The target is a Rap1a/Tai family immunity protein from Gammaproteobacteria, or possibly one domain of it: MITCSASATFTSGNDLKSYMDENEKGGTFLGGVYSGYVIGVHDAFDSVLFCTPENVTAGQVTAVISKYMKANPELWNQPADAIIVEALKKAFPCKKF

The starting binder is an antibody Fv with a heavy chain (HC) and a light chain (LC): VH: QVQLVQSGAEMKKPGASVKVSCKASGYTFTNYDMHWVRQAPGQGLEWMGWIRKFDGDTNYAQKFQDWVTMTRDTSINTAYMELRLRSDDTAVYYCARQGLSPLKTGFGDWGQGTLVTVSS VL: DIQMTQSPSFLSASVGDRVTITCRASQGKPNGLAWYQQKPGKAPKLLIYAASSLQRGVPSRFGGSGSGTEFTLTISSLQPEDFATYYCQQLYRMLFTFGPGTKVEIK

Numbering is sequential along each chain, and residues without an HC or LC label belong to the target. One side of the site offers hydrophobic Phe45, Val48 and Leu49, with accessible backbone at Ser47 and Val48. The other runs from Gln78 and Pro79 into a helix bearing charged Asp81, Glu86, Lys89 and Lys90. All structures and binding effects here are computed and would need experiments to confirm them.

## Trial 1: LC L91N and R93F

LC Leu91 rests against Val48 and Leu49, while LC Arg93 makes backbone hydrogen bonds with Ser47 and Val48 and touches Cys51 and Cys94. With both replaced, computed binding goes down sharply. No reliable pose emerges, and the two effects cannot be separated.

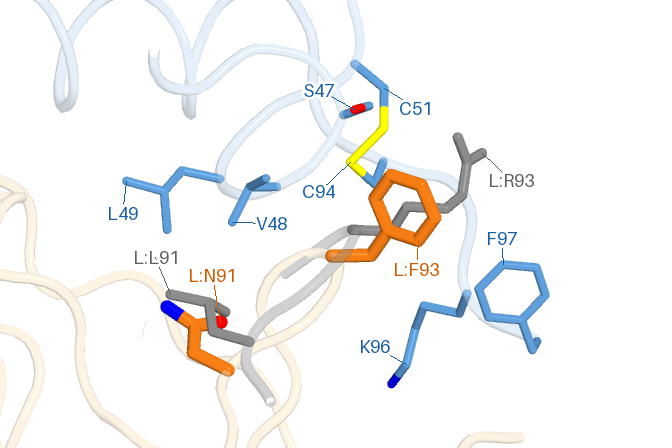
LC L91N and R93F near Ser47, Val48, Leu49 and Cys94, with old side chains gray, new ones orange and target residues blue. The close-ups each come from a single predicted structure, whose polar contacts are dashed; the text goes by what most predictions agree on, which may be fewer bonds.

## Trial 2: LC L91Q and Y92N

LC Leu91 changes again, now alongside LC Tyr92, which lies against Ser47. The pair is predicted to be very harmful. The pose is uncertain, but both trials put a polar amide in place of the leucine facing Val48 and Leu49, suggesting that this patch needs a hydrophobic partner.

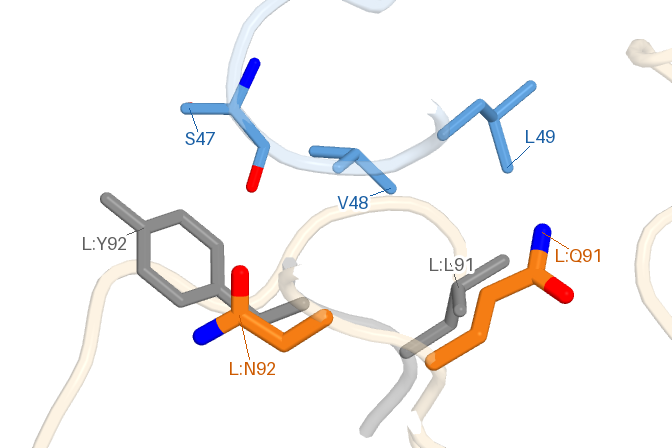
LC L91Q and Y92N beside Ser47, Val48 and Leu49.

## Trial 3: HC F54W and LC Y92W

Tryptophans replace HC Phe54, which touches Leu75, Gln78 and Glu86, and LC Tyr92, next to Ser47. The predicted effect is neutral, so the starting binder remains the working design. The pose shifts: HC Trp54 meets Glu86, Lys89 and Lys90, and LC Trp92 adds Val48. Gains and losses elsewhere may cancel.

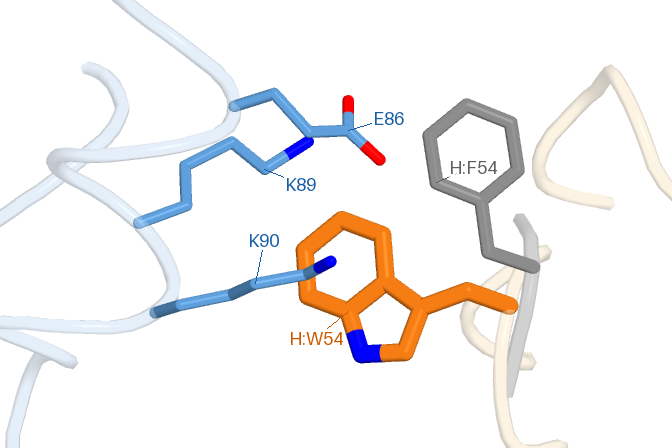
HC F54W near Glu86, Lys89 and Lys90, with the old binder laid onto the new pose.

## Trial 4: LC R93N

This substitution isolates LC Arg93, the backbone partner of Ser47 and Val48. It is predicted to impair binding. Asparagine could in principle make the same backbone bonds, so the side chain seems to matter, though there is no dependable pose to show how.

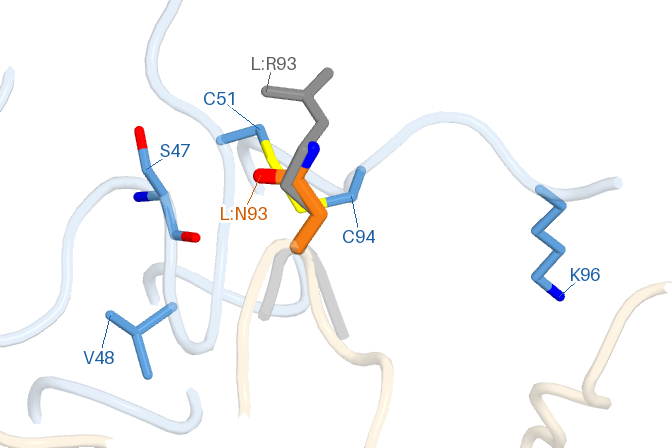
LC R93N near Ser47, Val48, Cys51 and Cys94.

## Trial 5: LC R93M

Methionine, long but uncharged, replaces the same arginine beside Cys51 and Cys94. Computed binding goes down. The new contacts are again uncertain, but length alone apparently cannot stand in for arginine.

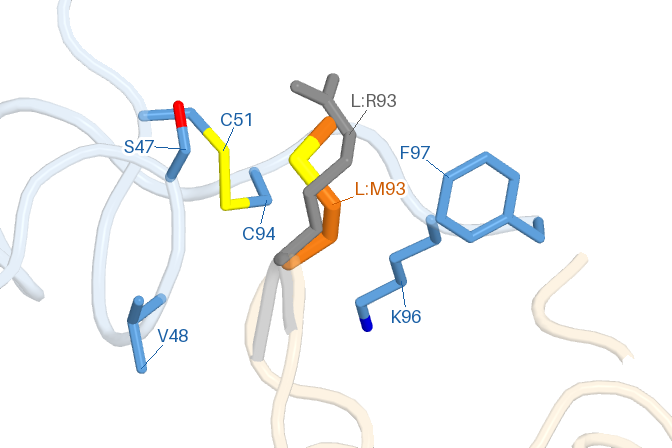
LC R93M near Ser47, Val48, Cys51 and Cys94.

## Trial 6: HC R52D and LC G32F

HC Arg52 lies against Lys89, and LC Gly32 only grazes Val48. The substitutions are predicted to improve binding, and both enter the working design.

HC Asp52 forms a salt bridge with Lys89, despite nearby Glu86, and LC Phe32 covers Phe45 and Val48. HC Asp33 loses its bridge to Lys89, while HC Asp57 gains one to Lys90. Better charge pairing, more hydrophobic burial or both could be responsible.

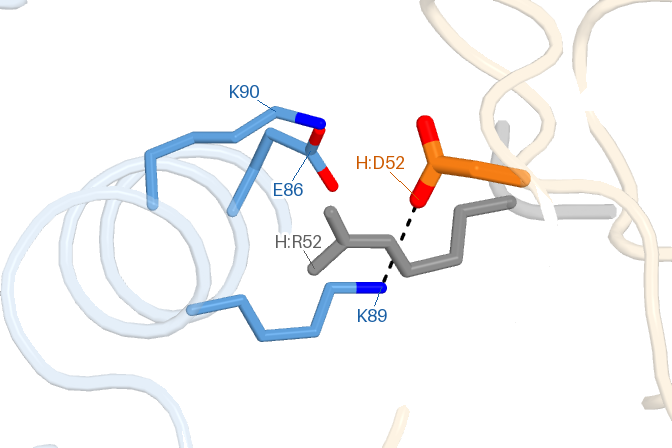
HC R52D beside Glu86, Lys89 and Lys90.

## Trial 7: HC D57N and LC Y92L

HC Asp57 now pairs with Lys90, and LC Tyr92 still touches Ser47. Replacing them is predicted to be deleterious. HC Asn57 has no stable contact, and LC Leu92 merely brushes Ser47 and Val48. Either the lost salt bridge or the looser packing could explain this.

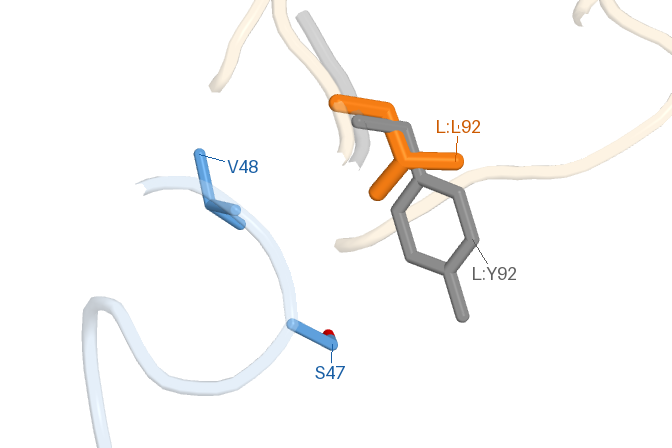
LC Y92L beside Ser47 and Val48.

## Trial 8: LC A51V

LC Ala51 makes no lasting contact with the target. Valine is predicted to be harmless, but is not kept. It too stays clear of the target, which probably explains the result.

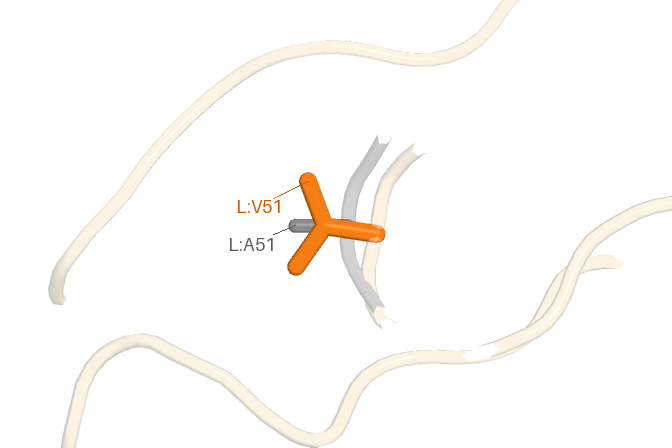
LC A51V, with no target residue close enough to draw.

## Trial 9: HC F54I

The ring of HC Phe54 spans Leu75, Gln78, Ala82 and Glu86. With isoleucine, computed binding is about unchanged, and phenylalanine stays. HC Ile54 reaches only Leu75 and Glu86, but a new salt bridge from HC Lys53 to Glu86 may compensate.

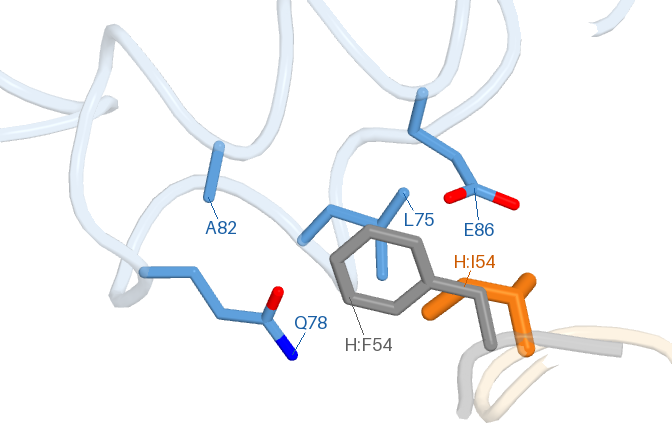
HC F54I among Leu75, Gln78, Ala82 and Glu86.

## Trial 10: HC D52K and LC R93L

HC Asp52 pairs with Lys89, while LC Arg93 bonds to Ser47 and Val48 and touches Cys51. The combination is predicted to be harmful. HC Lys52 hardly reaches Glu86 or Lys89, whereas LC Leu93 keeps the backbone bonds. The charge reversal and the loss of arginine may both contribute.

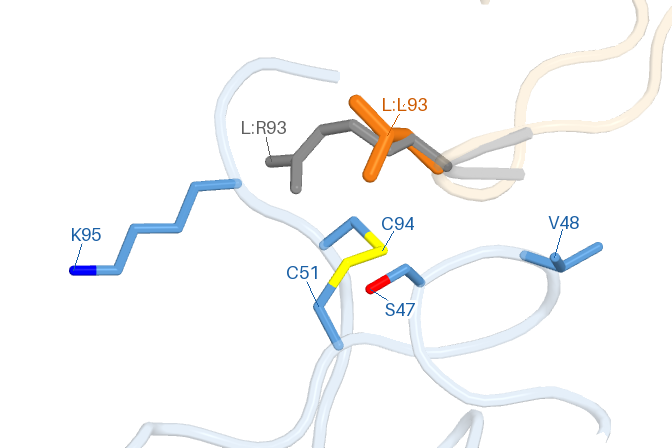
LC R93L near Ser47, Val48, Cys51 and Cys94.

## Trial 11: HC D57F and LC Y92Q

These substitutions revisit HC Asp57, opposite Lys90, and LC Tyr92, against Ser47. Computed binding goes down. LC Gln92 hydrogen-bonds to the Ser47 backbone, but HC Phe57 finds no steady partner, and HC Phe54 loses Gln78 and Ala82. As in trial 7, the missing salt bridge is a plausible cause.

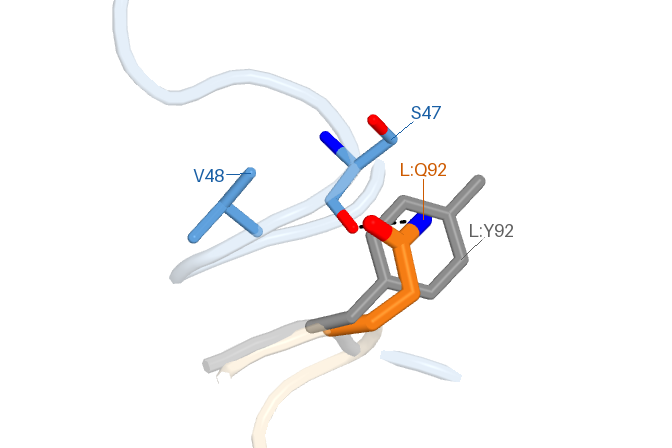
LC Y92Q beside Ser47 and Val48.

## Trial 12: HC L103F and LC Y92L

HC Leu103 touches Phe45, and LC Tyr92 touches Ser47. Changing both is predicted to be neutral, and neither substitution is kept. HC Phe103 spreads over Ala44, Phe45 and Asp81, while LC Leu92 makes only glancing contact. Each may be tolerated, or their effects may offset.

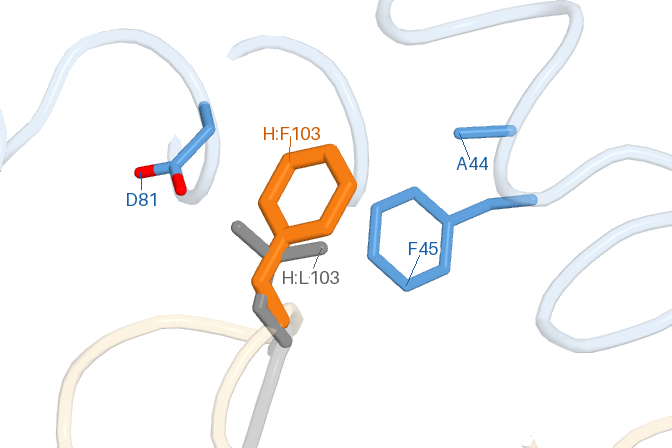
HC L103F near Ala44, Phe45 and Asp81.

## Trial 13: LC L91K

Here LC Leu91, against Val48 and Leu49, changes alone. Lysine is predicted to impair binding severely. It keeps Leu49 but loses Val48, and placing a charge on a hydrophobic patch is probably costly. That reading also fits the polar replacements in trials 1 and 2.

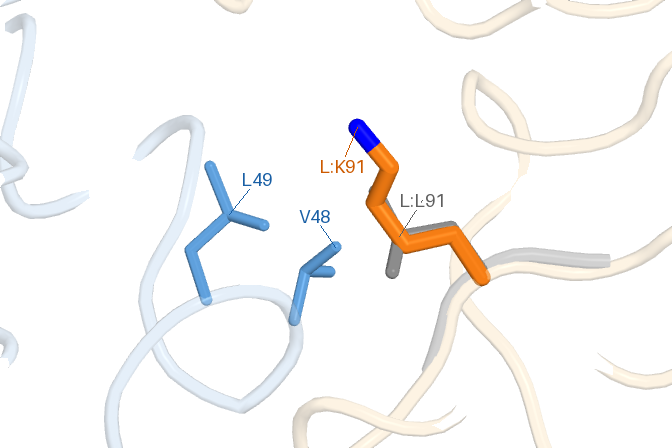
LC L91K beside Val48 and Leu49.

## Trial 14: HC L103A

Alanine shortens HC Leu103, which rests on Phe45. The substitution is predicted to be beneficial and joins the working design. HC Ala103 only skims Phe45 and Asp81, so its contacts do not explain the gain.

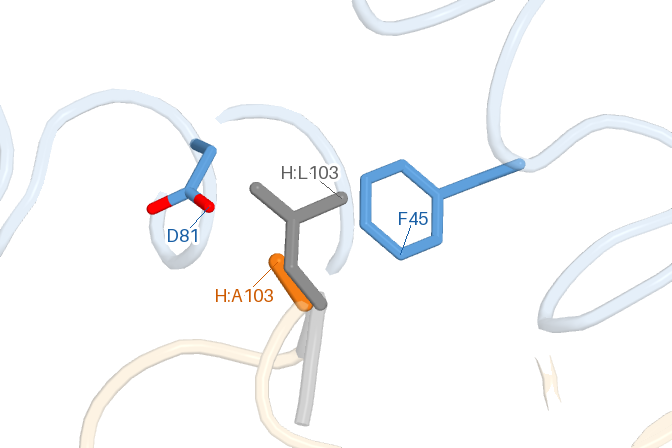
HC L103A near Phe45 and Asp81.

## Trial 15: LC Y92Q and R93D

LC Tyr92 lies on Ser47. LC Arg93, besides pairing with Ser47 and Val48, now bonds to the Lys95 backbone and touches Phe97. Computed binding goes down when both are replaced.

LC Gln92 bonds to the Ser47 backbone. LC Asp93 touches Cys94 but retains only the Ser47 bond, so weaker anchoring of this loop may be the cause.

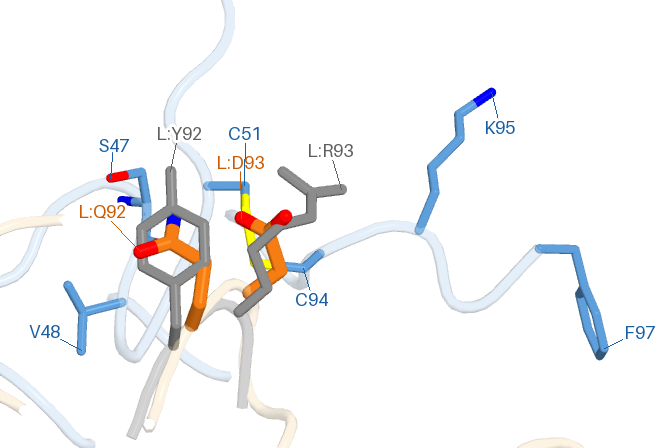
LC Y92Q and R93D near Ser47, Val48, Cys94, Lys95 and Phe97.

## Trial 16: HC L100P and K104Y

HC Leu100 sits against Pro79, while HC Lys104 has no stable target contact. The pair is predicted to be helpful and is carried forward.

HC Pro100 keeps the Pro79 contact, HC Tyr104 reaches Ala6, and framework residue LC Tyr49 gains a hydrogen bond to the Ala6 backbone. The wider interface may help, as may a loop stiffened by proline, but neither substitution is tested alone.

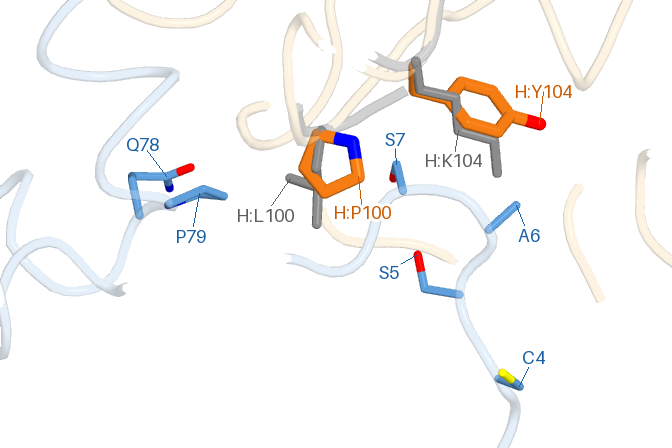
HC L100P and K104Y near Ala6, Gln78 and Pro79.

## Trial 17: HC D52H and LC Y92L

HC Asp52 bridges to Lys89, and LC Tyr92 contacts Ser47. These replacements are predicted to impair binding. HC His52 touches Lys89 without a salt bridge, HC Asp57 loses its bridge to Lys90, and LC Leu92 scarcely meets the target. Since LC Y92L also appears in a neutral pair, the lost charge pairing is the likelier cause.

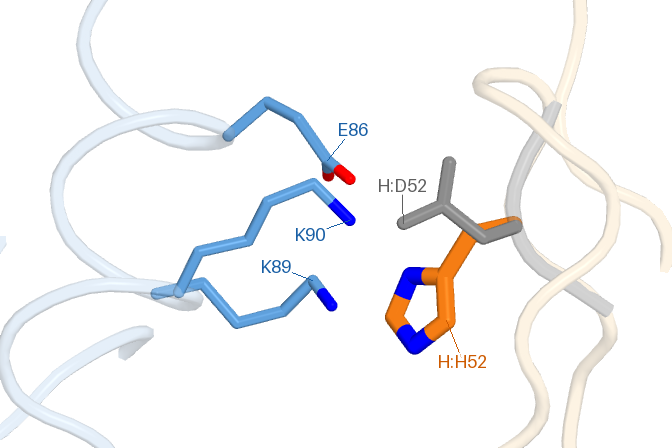
HC D52H beside Glu86, Lys89 and Lys90.

## The final design and what the target favors

The best design comes from trial 16 and carries HC R52D, L100P, L103A and K104Y with LC G32F. Its predicted binding is far better than at the start, and its interface is modelled with confidence.

Final sequence: VH: QVQLVQSGAEMKKPGASVKVSCKASGYTFTNYDMHWVRQAPGQGLEWMGWIDKFDGDTNYAQKFQDWVTMTRDTSINTAYMELRLRSDDTAVYYCARQGPSPAYTGFGDWGQGTLVTVSS VL: DIQMTQSPSFLSASVGDRVTITCRASQGKPNFLAWYQQKPGKAPKLLIYAASSLQRGVPSRFGGSGSGTEFTLTISSLQPEDFATYYCQQLYRMLFTFGPGTKVEIK

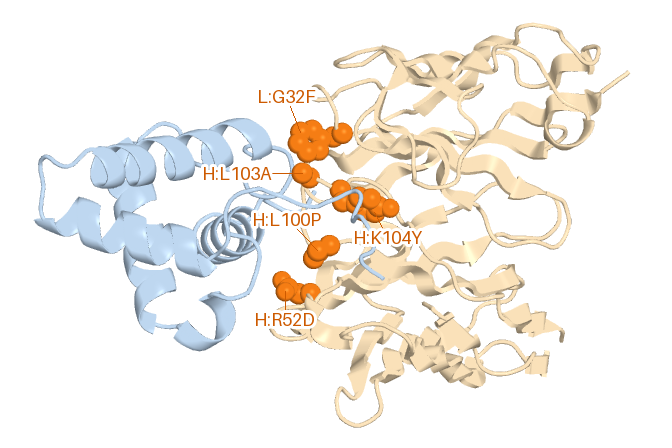
The final complex, with the target pale blue, the binder pale orange and side chains that differ from the start as orange spheres.

The predictions favor hydrophobic cover for Phe45, Val48 and Leu49, supplied by LC Leu91, LC Phe32, LC Met94 and HC Pro102. Polar or charged replacements for LC Leu91 are the clearest thing to avoid. Backbone bonds to Ser47 and Val48 anchor the same loop, where LC Arg93 is best retained, although the role of its side chain is unclear.

Opposite Lys89 and Lys90, the predictions favor acidic HC Asp52, HC Asp55 and HC Asp57. Every trial removing one of the two tested charges, at HC positions 52 and 57, lowers computed binding, though always alongside another substitution. HC Asn31 and HC Ser101, never varied, supply hydrogen bonds to Gln78 and Asp81.

Extra bulk brings no evident predicted gain at HC positions 54 and 103: the first accepts several hydrophobic residues, and the second does best with alanine. Around that alanine, the predictions favor HC Pro100 against Pro79 together with HC Tyr104 reaching Ala6.